Q: The target is a tail fiber protein from Pseudomonadota.

Target sequence: MQSIETHETNPSVDDNSVTLDTPISRGKTTINTLNLRKPQSGELRGVQLIELLNMDVATLIKILPRITSPSITAPEAAGMDPADLLACGSKISAFLLQKSVKTDVCLVA

Starting minibinder sequence: SGEERRKERDMRRFARIPGDVLEFLSQKVTEAAFRSLFANILRNVTRLAREHLGPRLARRHEAALRVKHRELIAKMRA

Predicted structure:
Amino acid sequence: MQSIETHETNPSVDDNSVTLDTPISRGKTTINTLNLRKPQSGELRGVQLIELLNMDVATLIKILPRITSPSITAPEAAGMDPADLLACGSKISAFLLQKSVKTDVCLVA
Amino acid sequence: SGEERRKERDMRRFARIPGDVLEFLSQKVTEAAFRSLFANILRNVTRLAREHLGPRLARRHEAALRVKHRELIAKMRA
């Protein structure tokens, strides 16, 4: 098995970064790109996985401080351009579904 | 005006991202799960669009997502 490397058509799932259309300003510095990583179990505390898949805004604002690099604050996440926030949600959905191959998602009530 | 044109560009971006999410989900879950997720995603995204773009642009955004949903359902059945 090879061909995993240099495939130019890799989906954004392999690219864990979100380039912000509306950068986050921190006075003199500006965050233009957020690198997201797959949440660990402790980072999901107080977060329902189904709400992340549902693009629930409050849930996105809660999780992003835990999984972004550079780490953003909850107020920064709440102030993000809505399109950028949803782009982050898209990446999170990809993380969650890579491990959950099956029935758990299909039984969403 | 420049402000109106910026809002229209933002609305277009706003609609594209949920469409991309829906397309990804349609490839990973069953049709029954997809229909349930779509209903919840549409509600959450439309609320966000209403708050930031106003009710008229939010309705246009909702209509666009419903078209995308129908297209994806058709693809899943083929």

A: All structures and outcomes here are model predictions, not experimental measurements.

Q: How does a binder mutant with Arg13 to Asp and Ser36 to Met fare?

A: It is computed to be unfavorable, so the starting design remains the template. Arg13, on helix 1, forms salt bridges with the target's Asp21, Asp81 and Asp84, while Ser36 only grazes target Val108. The mutant cannot be placed reliably. Charge repulsion is a likely cause, though neither mutation is tested alone.

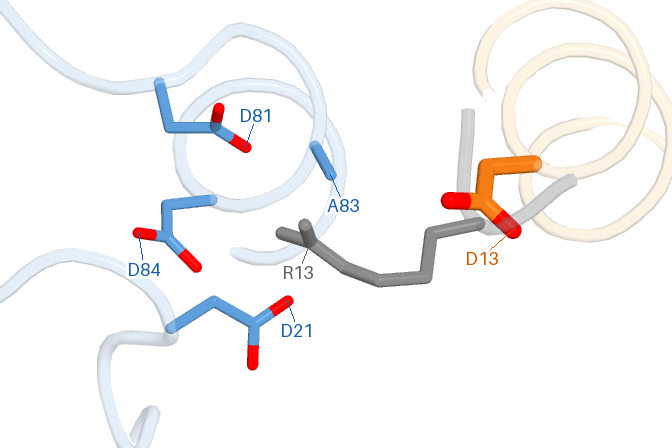
Arg13 to Asp near target Asp21, Asp81 and Asp84, with the old side chain gray, the new one orange and target residues blue. Throughout, dashed lines are the polar contacts of just the one model drawn; a bond that most other predictions lack is treated as absent in the text.

Q: What about Val45 to Met?

A: This is computed to be unfavorable. Val45, on helix 2, rests against target Leu86. The mutant has no dependable pose, but methionine may be too long for the space.

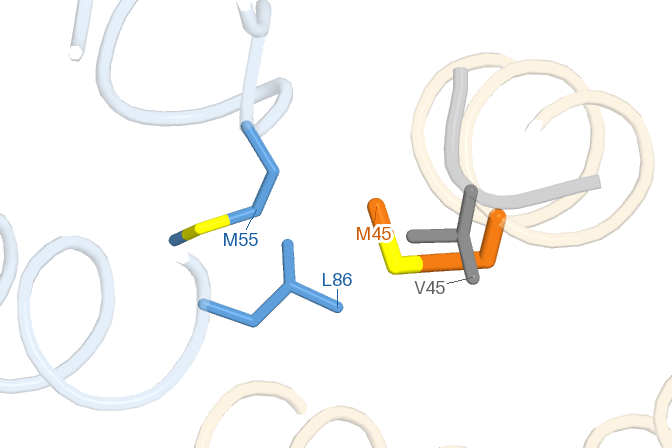
Val45 to Met beside target Met55 and Leu86.

Q: And Thr30 to Ile?

A: Isoleucine is computed to be unfavorable. Thr30 lies in the loop between the helices and makes no lasting target contact. With the mutant's placement uncertain, the contacts offer no explanation.

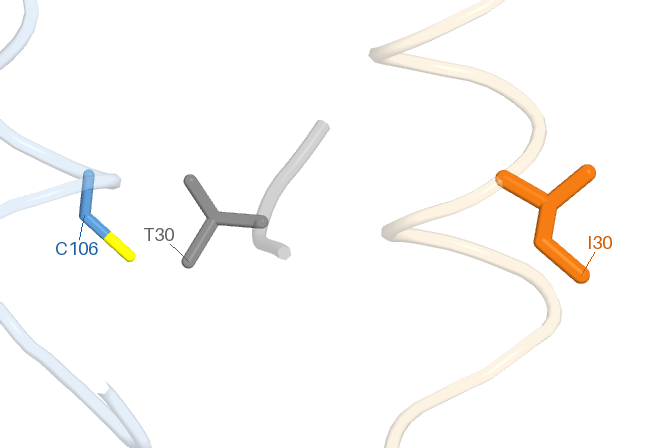
Thr30 to Ile, overlaid on the template's pose near target Cys106.

Q: What does Lys28 to Ile do?

A: The mutation is computed to be unfavorable. Lys28, at the end of helix 1, only brushes target Leu97. A hydrophobic replacement might seem suited to that neighbor, yet no convincing complex emerges.

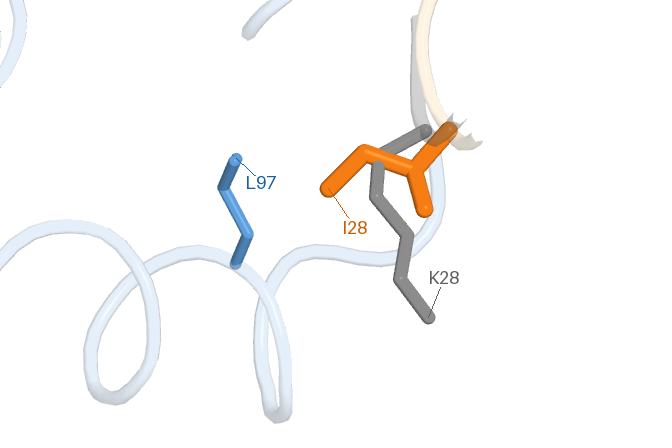
Lys28 to Ile, overlaid on the template's pose near target Leu97.

Q: How about Ala33 to Leu with Leu48 to Gly?

A: Together they are computed to be unfavorable, and the pose is unresolved. Ala33 hardly reaches target Val105 and Cys106, whereas Leu48 nestles against target Val57, Pro82 and Leu86. Glycine removes that side chain and may loosen helix 2, although Leu33 could also contribute.

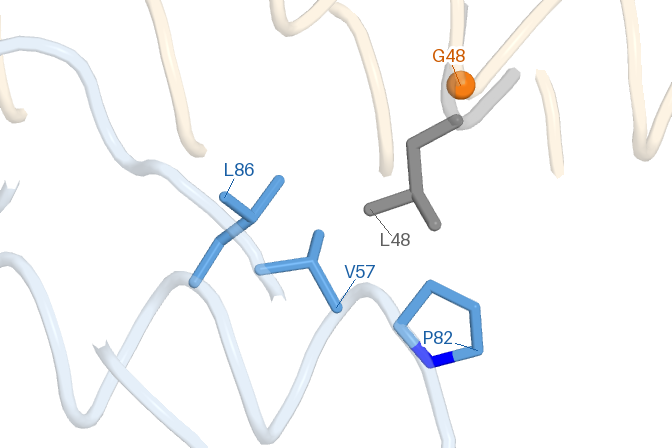
Leu48 to Gly beside target Val57, Pro82 and Leu86.

Q: What happens with Thr30 to Tyr?

A: Like isoleucine, tyrosine is computed to be unfavorable and gives no reliable pose. No steady contact is there to lose, so the loop itself may prefer a small polar residue.

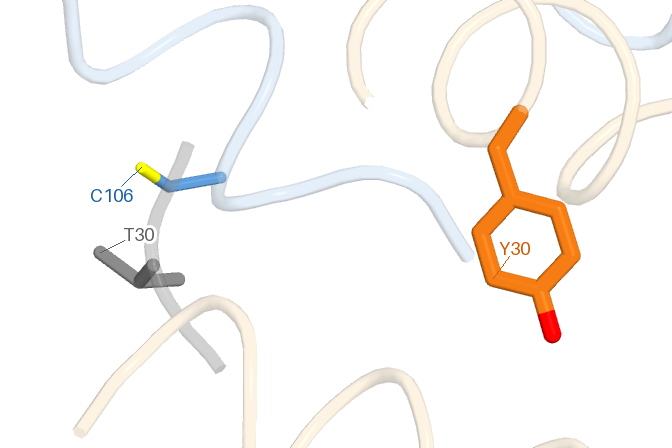
Thr30 to Tyr, overlaid on the template's pose near target Cys106.

Q: And Phe14 to Trp with Leu48 to Phe?

A: This pair is computed to be unfavorable. Both original residues lean on target Pro82 and Leu86, one from each helix. The mutant's placement is uncertain, but enlarging both may crowd their shared patch.

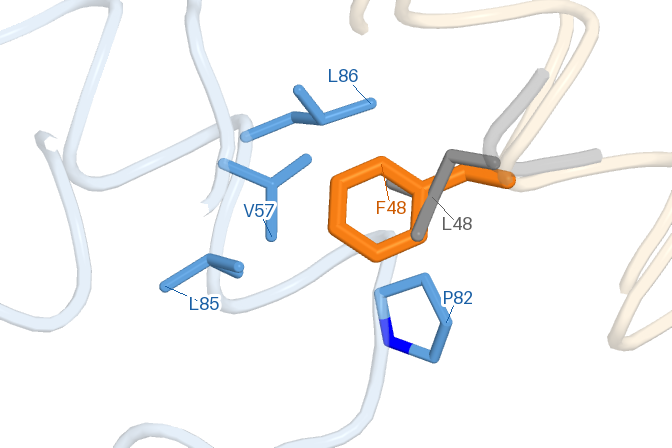
Leu48 to Phe near target Val57, Pro82, Leu85 and Leu86.

Q: What about Phe14 to Met?

A: Methionine is computed to be favorable, and this mutant becomes the template. Met14 keeps the contacts with target Pro82 and Leu86 and adds Ala83, perhaps because a flexible chain fits better than a rigid ring. The gain comes despite binder Asp10 now lying near the like-charged target Asp21.

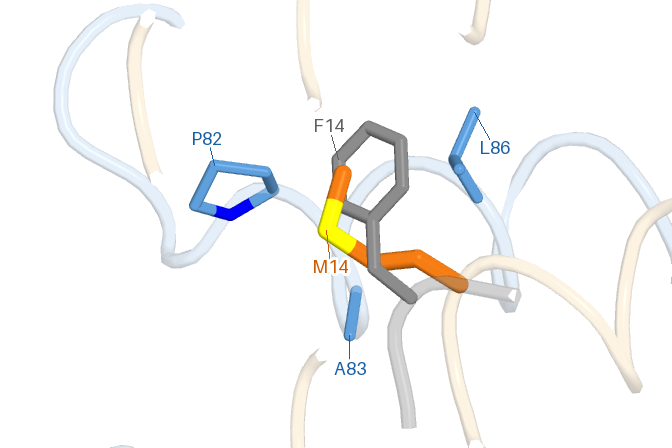
Phe14 to Met beside target Pro82, Ala83 and Leu86.

Q: How does Val45 to Thr compare?

A: It is computed to be favorable and joins Met14 in the template. Thr45 retains valine's contact with target Leu86 and also meets Met55. Threonine is about valine's size, so the earlier methionine result suggests that compactness matters more here than hydrophobicity.

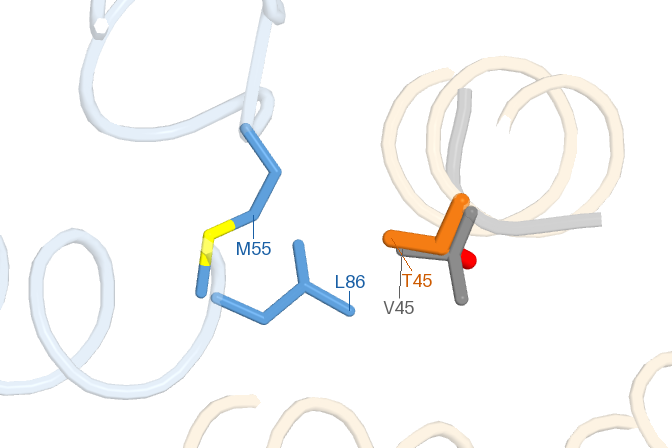
Val45 to Thr beside target Met55 and Leu86.

Q: And Val29 to Leu?

A: That is computed to be strongly unfavorable. Val29, in the loop, has no stable target contact. Leucine just skims target Leu97, while binder Thr45 loses target Met55. The loop may affect how the helices sit, but these small changes hardly explain so large an effect.

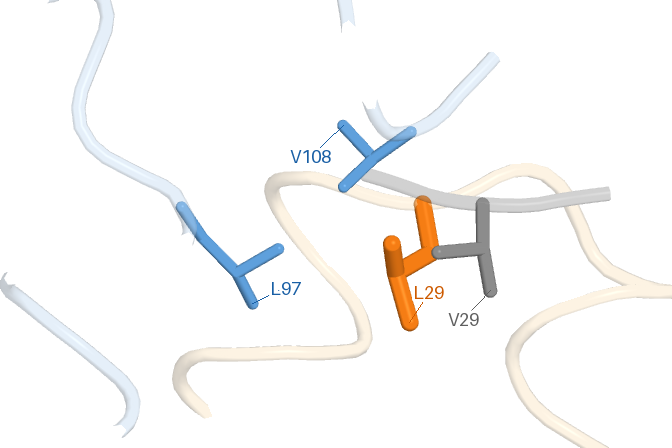
Val29 to Leu near target Leu97 and Val108.

Q: What does His52 to Tyr give?

A: A mutant that is computed to be highly unfavorable. Tyrosine preserves this helix 2 position's contact with target Pro82 and adds a hydrogen bond to Asp81. The contacts do not account for the setback, and an extra hydrogen bond is evidently no guarantee of improvement.

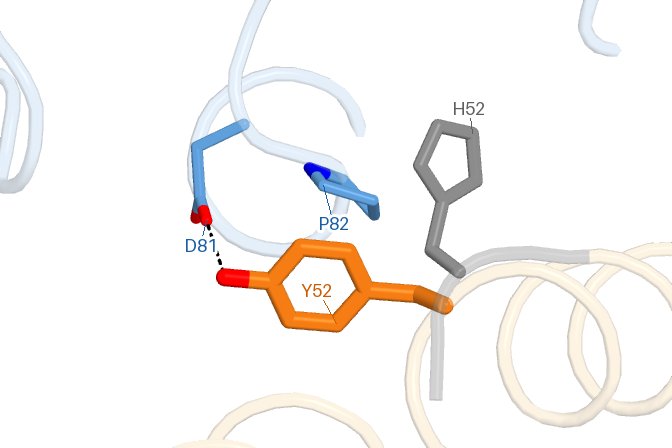
His52 to Tyr beside target Asp81 and Pro82.

Q: How about Val21 to Ile with Ala33 to Ser?

A: The combination is computed to be roughly neutral, so the template stays. Ile21 touches target Met55 and Ser90, as valine does. Where Ala33 has no steady partner, serine hydrogen bonds to target Asp104 and the backbone of Val105 and Cys106. Binder Phe24 gains target Ser93 and binder Lys28 gains target Leu97, but binder Thr45 loses Met55. Gains and losses may cancel.

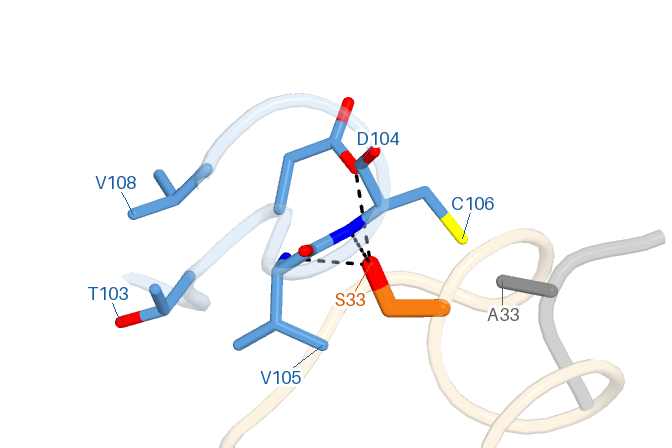
Ala33 to Ser near target Asp104, Val105 and Cys106.

Q: And Pro18 to Ile with Asn40 to Gly?

A: These are computed to be strongly favorable together, and both enter the template. Pro18 touches target Leu86, while isoleucine spans Leu86 and Met55. Replacing proline may also steady helix 1 by restoring a backbone hydrogen bond. On helix 2, Gly40 gives up most of asparagine's contact with target Asn54. Ile18 is easier to rationalize, but neither mutation can be credited separately.

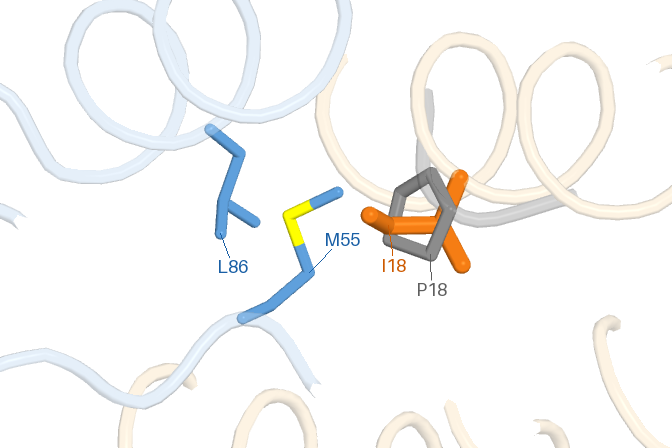
Pro18 to Ile beside target Met55 and Leu86.

Q: What about Arg13 to Lys with Met14 to Phe?

A: This mutant is computed to be unfavorable. In this template, Arg13 forms salt bridges with target Asp81 and Asp84; lysine pairs with Asp21 and Asp84 instead. Phe14 touches the same target residues as methionine. Losing Asp81 may matter, but the earlier preference for Met14 could be explanation enough.

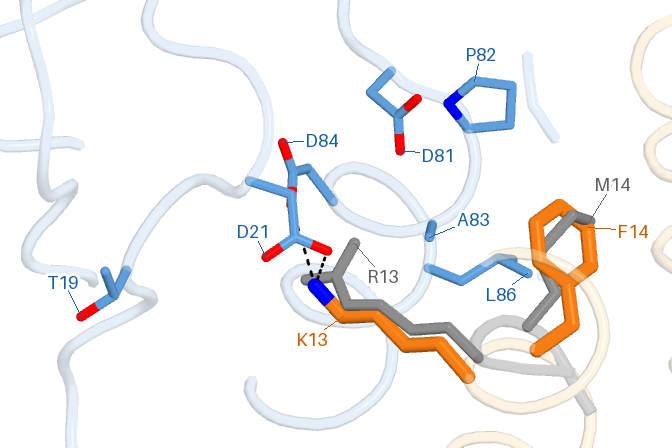
Arg13 to Lys and Met14 to Phe near target Asp21, Asp81, Pro82, Asp84 and Leu86.

Q: How does Val21 to Trp with Asn44 to His fare?

A: It is computed to be markedly unfavorable. Tryptophan keeps valine's partners, adds target Leu53, Ser93 and Ala94, and hydrogen bonds to the Leu53 backbone. His44 retains asparagine's hydrogen bond to the target Asn54 backbone but loses Met55, as do binder Ile18 and Ile41. The bulkier pair may pry the binder away from that methionine.

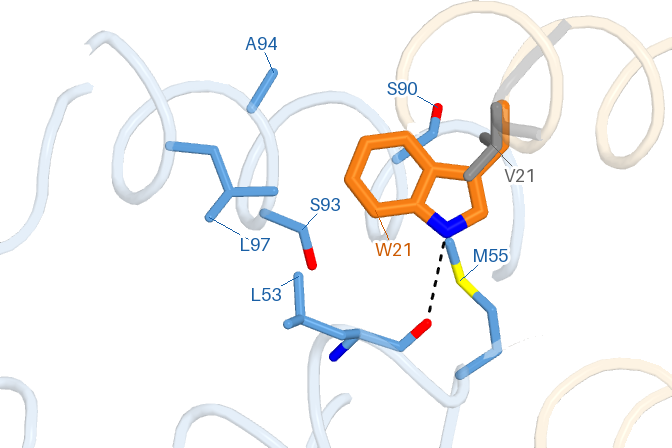
Val21 to Trp among target Leu53, Met55, Ser90, Ser93 and Ala94.

Q: And Arg13 to Gln with Asn44 to Tyr?

A: The result is computed to be very unfavorable, with no trustworthy pose. Glutamine lacks the charge behind Arg13's salt bridges, and tyrosine may not fit where Asn44 meets target Asn54, Met55 and Asp56. Either or both could be responsible.

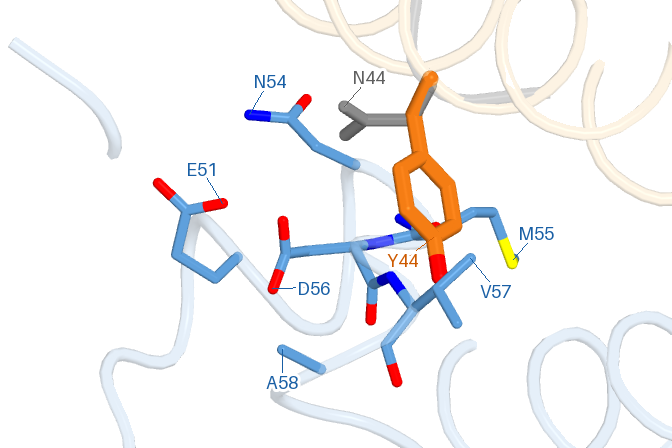
Asn44 to Tyr, overlaid on the template's pose near target Asn54, Met55 and Asp56.

Q: What about Leu37 to Asn with Asn44 to His?

A: That pairing is computed to be strongly unfavorable. Leu37 sits against target Leu53, whereas asparagine only grazes Ile50 and Asn54. His44 still touches target Met55 and Asp56 but lacks the hydrogen bond to the Asn54 backbone. The binder shifts, and its Ile41 loses Met55, suggesting that helix 2 is less well anchored.

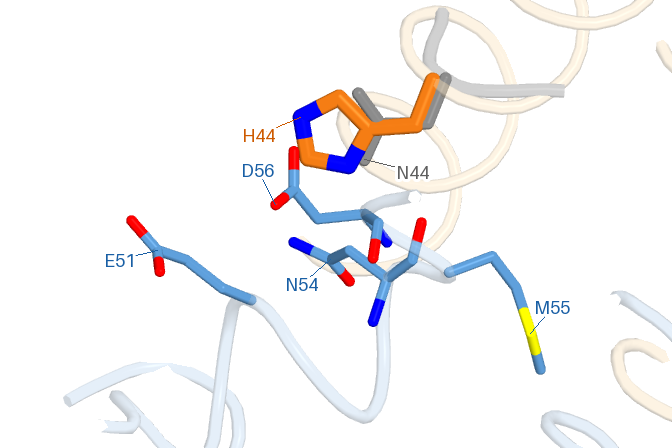
Asn44 to His beside target Asn54, Met55 and Asp56.

Q: Which design ranks best overall?

A: The template carrying Phe14 to Met, Pro18 to Ile, Asn40 to Gly and Val45 to Thr. It is computed to be far more favorable than the start, with a confidently predicted interface.

Its sequence: SGEERRKERDMRRMARIIGDVLEFLSQKVTEAAFRSLFAGILRNTTRLAREHLGPRLARRHEAALRVKHRELIAKMRA

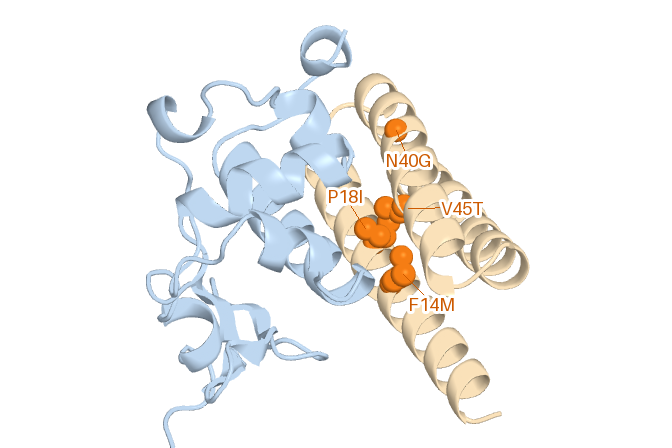
The whole final complex, with the target pale blue, the binder pale orange and side chains that differ from the start as orange spheres.

Q: What does this target want from a binder?

A: The predictions favor close packing over the target's Met55, Pro82 and Leu86. Helix 1 supplies hydrophobic Met14, Ile17, Ile18 and Val21, and helix 2 adds Ile41, compact Thr45, Leu48 and His52. Binder Phe24 and Leu37 extend the packing to target Leu97 and Leu53, respectively.

Around that core, they favor positive Arg13 facing the target's aspartates and small, polar Asn44 hydrogen bonding to the target Asn54 backbone, though both are changed only in double mutants. They also favor keeping binder Lys28, Val29 and Thr30; in the best design, the backbones of Lys28 and Thr30 hydrogen bond to that of target Thr103.

They disfavor methionine at binder position 45, tyrosine at 52 and larger loop residues. With less certainty, since the mutations come in pairs, they discourage proline at 18, loss of charge at 13, loss of leucine at 37 or 48, and bulky rings at 14, 21, 44 or 48.